Fitting a nanobody to a polar helix on a DUF3168 protein

How does a binder grip a surface that is largely content to stay in water? The site on this target, a DUF3168 domain-containing protein from Mitsuokella, mixed acidic side chains and small hydroxyl groups with scattered hydrophobic residues. Covering a polar group costs it its water, so a binder has to supply a replacement partner or pack well enough to pay the difference.

The target sequence: MIKRRMPFQALQKATCELLKAYQSAPVYEYVTLNTKPPYLTFGDIHVADAGTKDAAIYTVEMEIYAYSRAHTRREVNEMIDDVATLLSSVGADLNADGYTVVAQDVADATTSPSDVEGYTGRLLAVFQIQDNK

The starting 119-residue nanobody, numbered sequentially rather than by an antibody scheme: QVKLEESGGGLVQAGRSLRLSCAASEHTSNVAVLGWFRQAPGKERESVAVIILKYDLPSYADSVKGRFTISRDNAKKTLYLQMNSLKPEDTAVYYCAAKYRGRLRYDSWGQGTQVTVSS

Computed backbone of the complex, before any changes:
Amino acid sequence: MIKRRMPFQALQKATCELLKAYQSAPVYEYVTLNTKPPYLTFGDIHVADAGTKDAAIYTVEMEIYAYSRAHTRREVNEMIDDVATLLSSVGADLNADGYTVVAQDVADATTSPSDVEGYTGRLLAVFQIQDNK
Amino acid sequence: QVKLEESGGGLVQAGRSLRLSCAASEHTSNVAVLGWFRQAPGKERESVAVIILKYDLPSYADSVKGRFTISRDNAKKTLYLQMNSLKPEDTAVYYCAAKYRGRLRYDSWGQGTQVTVSS
């Protein structure tokens, strides 16, 4: 019986570290209504088994959110542009956890006014990950 | 689009070094990422090293970490790849590539330079 090990924690950890290393805005895994923009945080992480009998492969979609209280959309646009450039150019490193990132990309991104104040950005990162163990 | 021209390839013995150069001209102000890629016969093109210009911080493929160094000279608009401790498996055509701000793909590519490492 092949054990399946889903990459939720490994991928979120590696992506969070990558974002923190390069982004000027704070990156939080947990936020409240009192958390002050600007910041980046994570949304849904969706993992699907795409493996074979011989290979443990997962597809992953990961949402990243940007929040800004600036009076113009420029700050959130720049935050999203910087994240997109990073995640389409530098691979997350999961080797210490026994995974290889086979493919990594940005599928789409949106910026929009927030409901009450400021601006929100959403970026969808996509990964193909092989479990080497 | 930026024009990219590689040079410095050649035949070299294993364990030796080469330095590749990539001259960039025209429309360089909007380039966001520069990188080196390689393609061995019968294999897909793969990333070797990239640098995101805003951060000036390189990233390397695992197979070349500690042996290769990407760098650049802003005044000369030239990207370099210093390749030390070369192995036969490094044999490939090496390409310089550029990605513009706002783009998710490398759309500007050089013609490539052959690196052959003999055992």
């Amino acid at each position: 019986m092949i054990k399946r090990r889903m990459p939720f924690q490994a991928l979120q950890k590696a992506t969070c570290e990558l974002l923190k290393a390069y982004q000027s805005a704070p990156v939080y895994e947990y936020v409240t209504l009192n958390t002050k923009p600007p910041y980046l945080t994570f949304g849904d992480i969706h993992v699907a088994d795409a493996g074979t009998k011989d290979a443990a492969i997962y597809t992953v979609e990961m949402e990243i959110y940007a929040y800004s209280r600036a009076h113009t959309r420029r700050e959130v646009n720049e935050m999203i542009d910087d994240v997109a450039t990073l995640l389409s150019s530098v691979g997350a490193d999961l080797n210490a956890d026994g995974y290889t990132v086979v493919a990594q990309d940005v599928a789409d991104a949106t910026t929009s006014p927030s409901d009450v104040e400021g601006y929100t950005g959403r970026l969808l990162a996509v990964f193909q990950i092989q479990d080497n163990k | 689009q930026v024009k990219l021209e590689e040079s410095g390839g050649g035949l070299v013995q294993a364990g030796r070094s080469l330095r590749l150069s990539c001259a960039a001209s025209e429309h360089t102000s909007n380039v966001a990422v520069l990188g080196w890629f390689r393609q061995a016969p019968g294999k897909e093109r793969e990333s070797v090293a990239v640098i995101i210009l805003k951060y000036d911080l390189p990233s390397y493929a695992d197979s070349v970490k500690g042996r290769f160094t990407i760098s650049r000279d802003n005044a000369k608009k030239t990207l370099y790849l210093q390749m030390n401790s070369l192995k036969p498996e490094d044999t490939a055509v090496y390409y310089c590539a550029a990605k513009y701000r706002g783009r998710l793909r490398y759309d500007s590519w050089g013609q490539g330079t052959q690196v052959t490492v003999s055992s």

The site centered on a helix carrying target E78, D81, D82, T85, S88 and S89, with Y22 and Q23 nearby and a strand running from D105 to A109. Every structure here was predicted, and every verdict on binding came from those models, not from experiment. Each mutant was built on the baseline, meaning the best design up to that point, and compared with it. All changes were in the nanobody.

1. P58T made predicted binding far weaker. This CDR2 proline had only grazed target Y22, yet the mutant could not be placed on the target with confidence. So slight a contact does not explain the loss, though proline's rigid ring may have helped shape the loop.

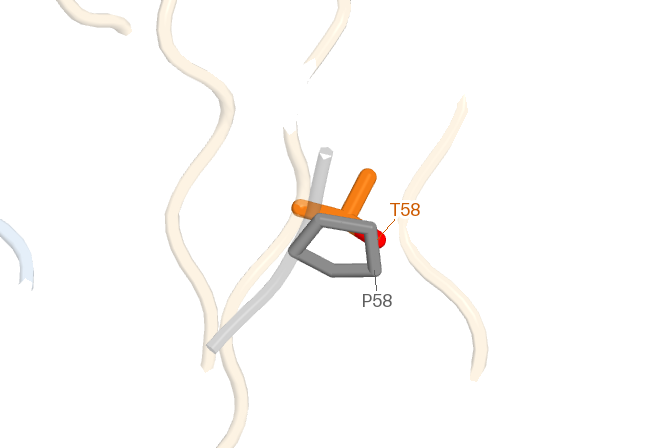
P58T is shown with the old side chain in gray and the new in orange; target residues, blue in these close-ups, are too distant to appear here. In every panel, a dashed line is a polar contact in that particular model; the text counts only contacts that most of the models share.

2. N30G+I52V+K99V was strongly disfavored by the calculation, which found no reliable pose. N30 in CDR1 had no lasting contact, I52 in CDR2 had rested against target L86 and V90, and K99 in CDR3 had hydrogen bonded to target S88 and S89. Valine cannot make those side-chain bonds, but three simultaneous changes left the cause open.

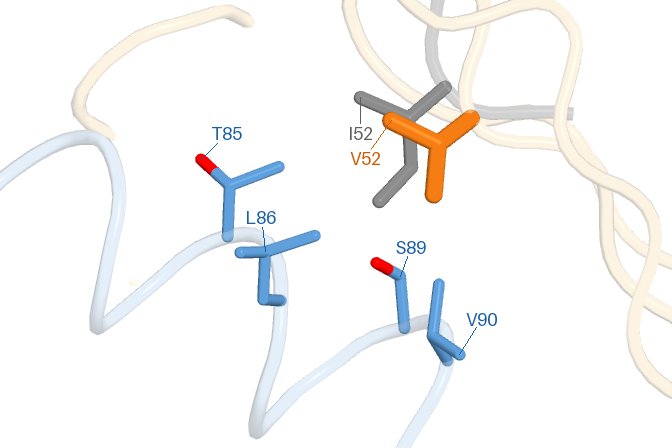
I52V is shown beside target T85, L86, S89 and V90.

3. With V33T+G102N+R105N, computed binding went down sharply and the pose became uncertain. V33 in CDR1 had packed against target S89, while in CDR3, G102 had brushed target D81 and R105 had formed a salt bridge with target D105. Losing that charge pair was one plausible cost, although it was not tested alone.

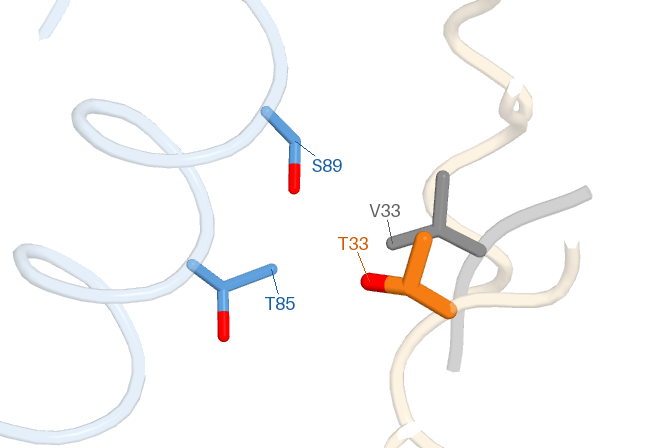
V33T is shown with target T85 and S89.

4. S59L was predicted to diminish binding greatly. The small CDR2 serine had sat against target V90, which might seem a natural partner for leucine. No dependable pose emerged, however, suggesting too little room for the larger side chain.

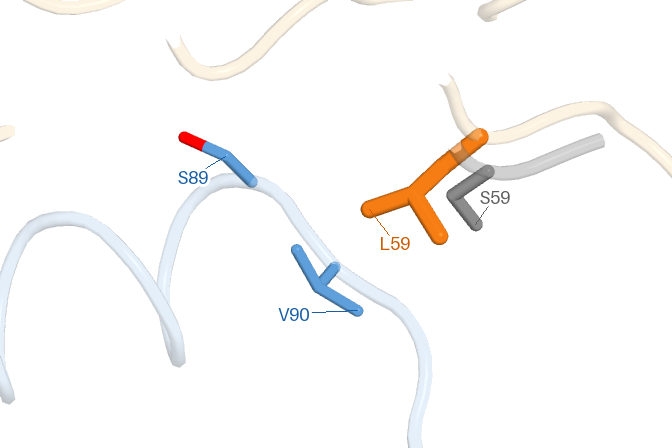
S59L is shown next to target S89 and V90.

5. L57W was predicted to destabilize the complex severely. Leucine at this CDR2 position had leaned on target Y22. Tryptophan can stack with tyrosine, but the model could not settle on a binding mode, perhaps because the broad, rigid ring did not fit where leucine had.

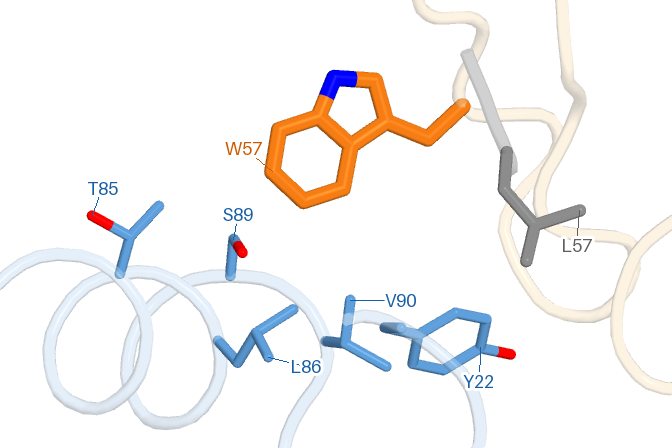
L57W is shown among target Y22, T85, L86, S89 and V90.

6. For V33T+Y55N+S59A, predicted binding was much weaker, with no trustworthy pose. V33 and S59 had packed against target S89 and V90, respectively, and Y55 in CDR2 had both lain against target Y22 and hydrogen bonded to Q23. Asparagine lacks tyrosine's reach and aromatic face, a possible reason among the three changes.

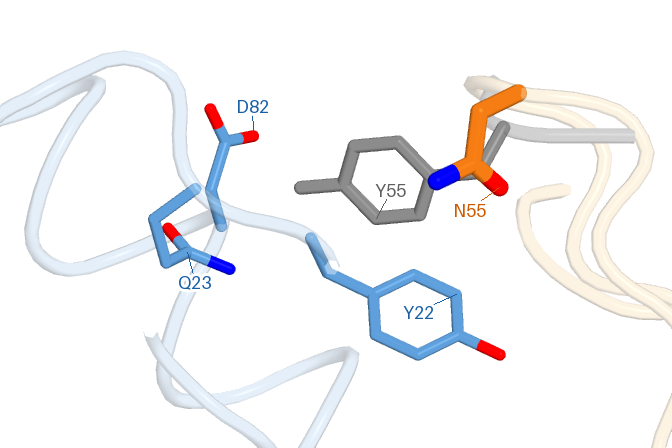
Y55N is shown near target Y22, Q23 and D82, with the mutant laid onto the baseline's pose.

7. A32R+V33A+K99F was predicted to boost binding and became the baseline. In CDR1, A32 had scarcely reached target T85, whereas arginine formed salt bridges with target E78 and D82 and packed against D81. Alanine at 33 kept only light contact with target T85 and S89. F99 exchanged lysine's hydrogen bonds for packing across target A84, T85 and S88, whose small side chains can let a ring lie close to the helix. Elsewhere, binder V50 met target S89, I52 met target T85, and R101 paired with target E78. The set appeared to match charge to the acidic end of the helix and a flat ring to its middle, but no single change could take the credit.

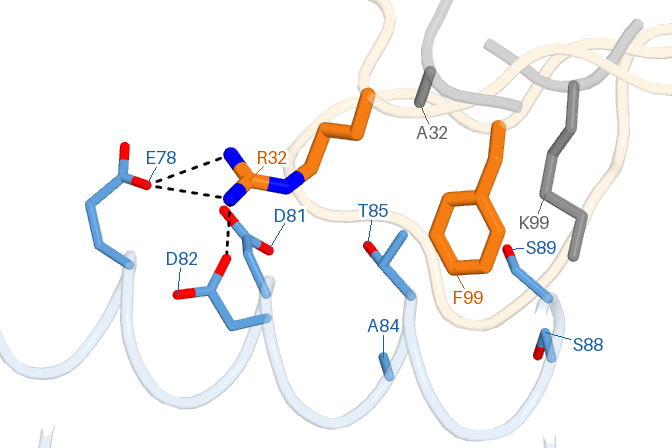
K99F and A32R are shown along target E78, D81, D82, A84, T85, S88 and S89.

8. L57N+R101Y+G102L sent computed binding far down. N57 lost leucine's contact with target Y22. In CDR3, R101's salt bridge to target E78 and G102's backbone hydrogen bond to target D81 gave way to glancing contacts with D81. Binder R32 also lost E78, and a new hydrogen bond from binder S47 to the backbone of target S89 did not compensate. The mutant had probably loosened at both the acidic patch and the tyrosine.

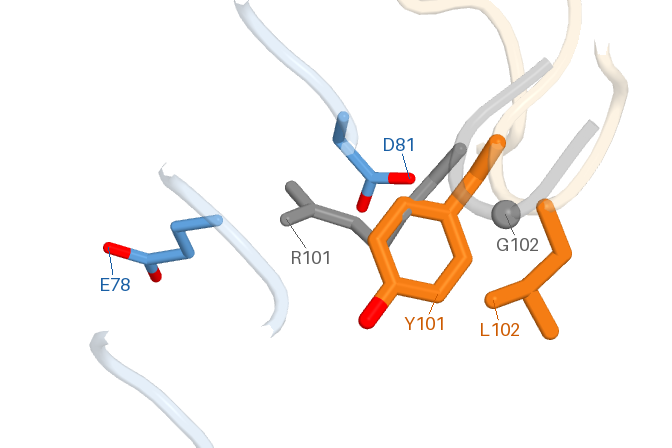
R101Y and G102L are shown with target E78 and D81.

9. The calculation heavily disfavored V50I+I52D+G102R and gave no convincing pose. In CDR2, V50 had packed against target S89 and I52 against T85 and S89, while G102 had bonded to target D81 through its backbone. Burying an aspartate near an acidic helix could be costly, as could replacing a flexible glycine, but these effects were not separated.

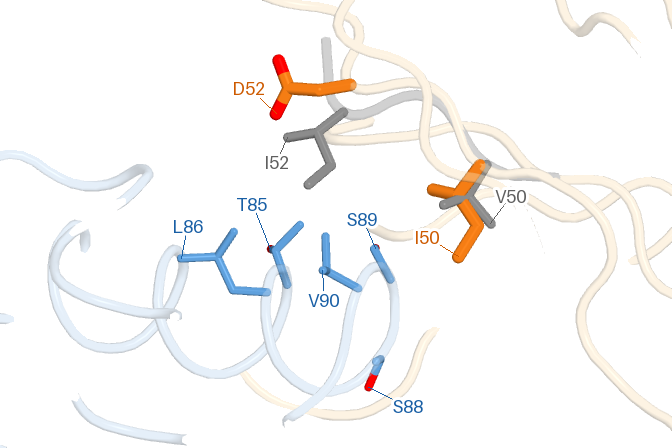
I52D and V50I are shown near target T85, L86, S88, S89 and V90, with the mutant laid onto the baseline's pose.

10. R32N left predicted binding about the same, so the baseline kept arginine. Asparagine gave up the salt bridges to target E78 and D82 and instead packed against and hydrogen bonded to target T85. Binder Y55 gained a hydrogen bond to the backbone of target S24, while I52 lost its packing on T85 and R101 its bridge to E78. Positive charge at 32 was apparently dispensable when another polar contact took its place.

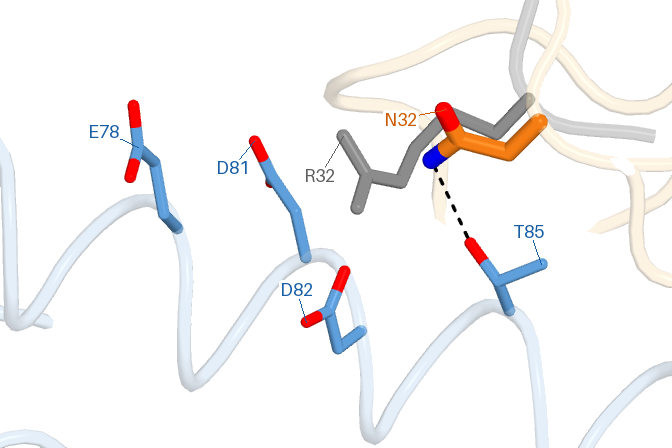
R32N is shown with target E78, D81, D82 and T85.

11. I52V gave stronger predicted binding and was carried forward. Isoleucine had touched target T85 and S89, while valine, one carbon smaller, kept only T85. A lost contact does not itself explain a gain, but the trim may have eased crowding against the helix. The same change had appeared in mutant 2, alongside two others and on an earlier baseline, showing how little a combination reveals about each member.

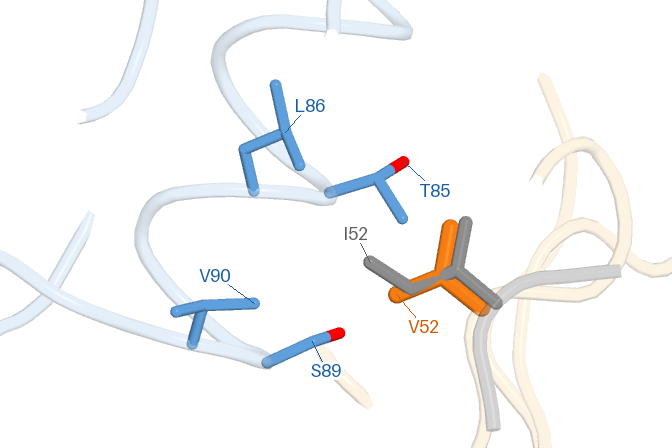
I52V is shown facing target T85, L86, S89 and V90.

12. Computed binding fell steeply with V52M+F99L+L104Y, and no pose was credible. V52 had packed against target T85, F99 against target A84, T85 and S88, and L104 in CDR3 against V106 and D108 on the target strand. All three replacements could still offer nonpolar surface, so shape was a likely problem, though where remained unclear.

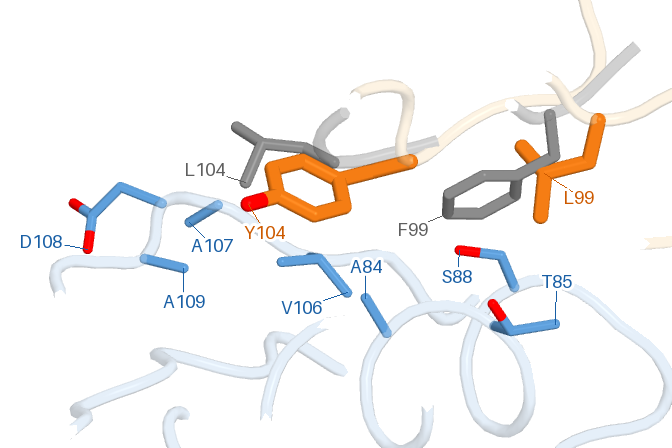
L104Y and F99L are shown with target A84, T85 and S88 and strand residues V106 to A109.

13. V50T was predicted to stabilize the complex and joined the baseline. Threonine preserved valine's packing against target S89 and added a hydrogen bond to that residue's backbone. The two side chains are nearly the same shape, so swapping a methyl for a hydroxyl probably satisfied a polar group without disturbing the fit.

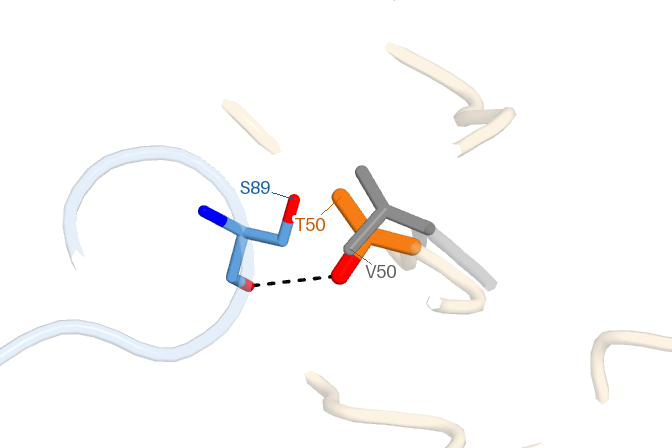
V50T is shown beside target S89.

14. R101K made no real difference to computed binding and was not adopted. Arginine had by now formed salt bridges with both target E78 and D81, while lysine only skimmed D81. The contacts did not explain the tie, although exposed salt bridges often contribute little, and lysine kept a positive charge near the acids.

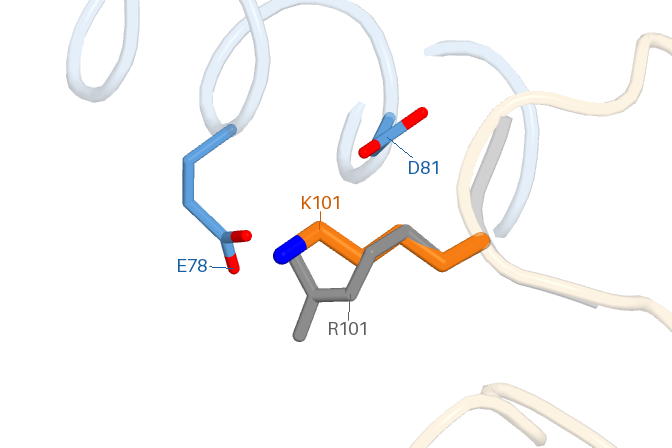
R101K is shown with target E78 and D81.

15. Predicted binding was weaker with Y55G. In this baseline the tyrosine had packed against target Y22, Q23 and L86 and hydrogen bonded to D82, and glycine retained none of that. Binder R32 also lost a hydrogen bond to target T85, and binder R105 its salt bridge to target D105, suggesting that the ring helped seat the wider interface.

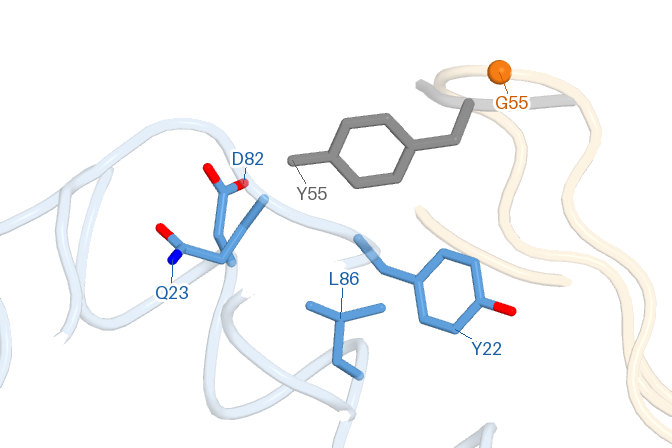
Y55G is shown with target Y22, Q23, D82 and L86.

16. R32Y was predicted to diminish binding drastically, leaving no secure pose. Arginine had bridged target E78 and D82, packed against D81 and hydrogen bonded to T85. Since neutral asparagine had been tolerated here, lost charge alone was an unlikely explanation. More plausibly, the stiff ring could not fit among these polar groups.

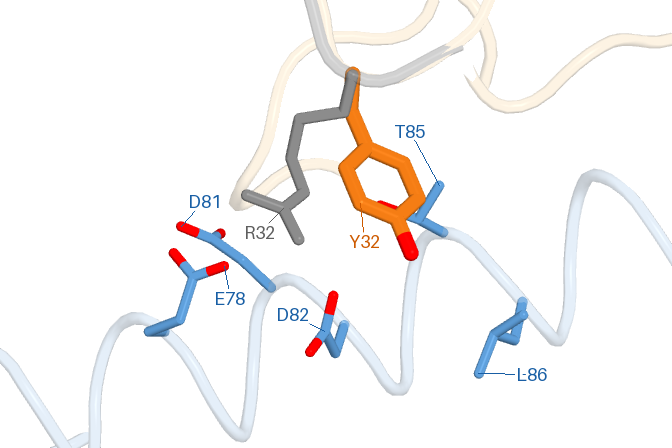
R32Y is shown near target E78, D81, D82, T85 and L86, with the mutant laid onto the baseline's pose.

17. Y106L came out strongly disfavored by the calculation. This CDR3 tyrosine had packed against target S88 and S89 and hydrogen bonded to S89, and with leucine the pose was no longer reliable. A flat ring bearing a hydroxyl seemed to suit these serines better than a branched hydrocarbon.

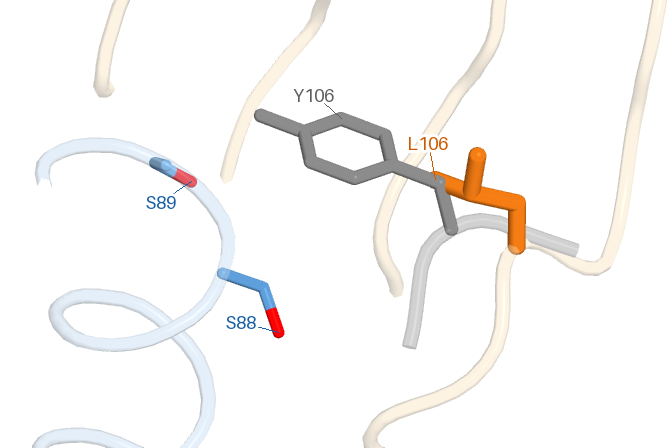
Y106L is shown near target S88 and S89, with the mutant laid onto the baseline's pose.

The best design overall was mutant 13, carrying A32R+V33A+V50T+I52V+K99F. Its interface was modelled with confidence, and its predicted binding was far stronger than that of the starting nanobody.

Its sequence: QVKLEESGGGLVQAGRSLRLSCAASEHTSNVRALGWFRQAPGKERESVATIVLKYDLPSYADSVKGRFTISRDNAKKTLYLQMNSLKPEDTAVYYCAAFYRGRLRYDSWGQGTQVTVSS

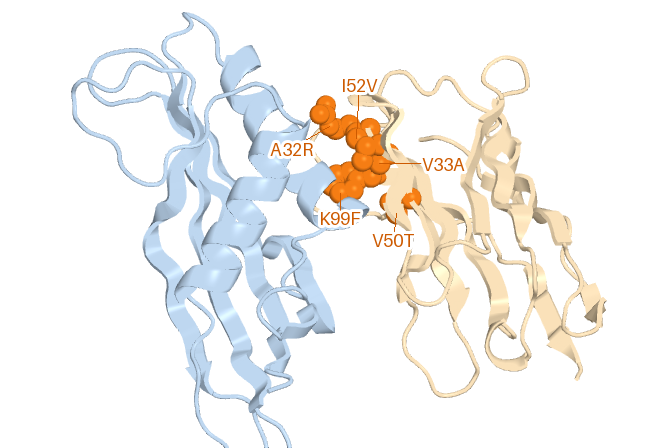
The whole final complex is shown with the target in pale blue, the binder in pale orange and the side chains that differ from the start as orange spheres.

For this target, the predictions favor close packing on the helix with polar partners in the right places. On the binder, that means a compact valine at 52 against target T85, a threonine at 50 bonding to the backbone of target S89, and tyrosines at 55 and 106 that both pack and hydrogen bond. Binder F99 covers the middle of the helix, while L104 and R105 hold the strand, though none was tested alone. At the target's acidic patch, binder R32, K54, R101 and the backbone of G102 supply partners, with asparagine tolerated at 32 and lysine at 101. The predictions argue against tyrosine at 32, tryptophan at 57, leucine at 59, threonine in place of P58, and stripping the ring from Y55 or Y106.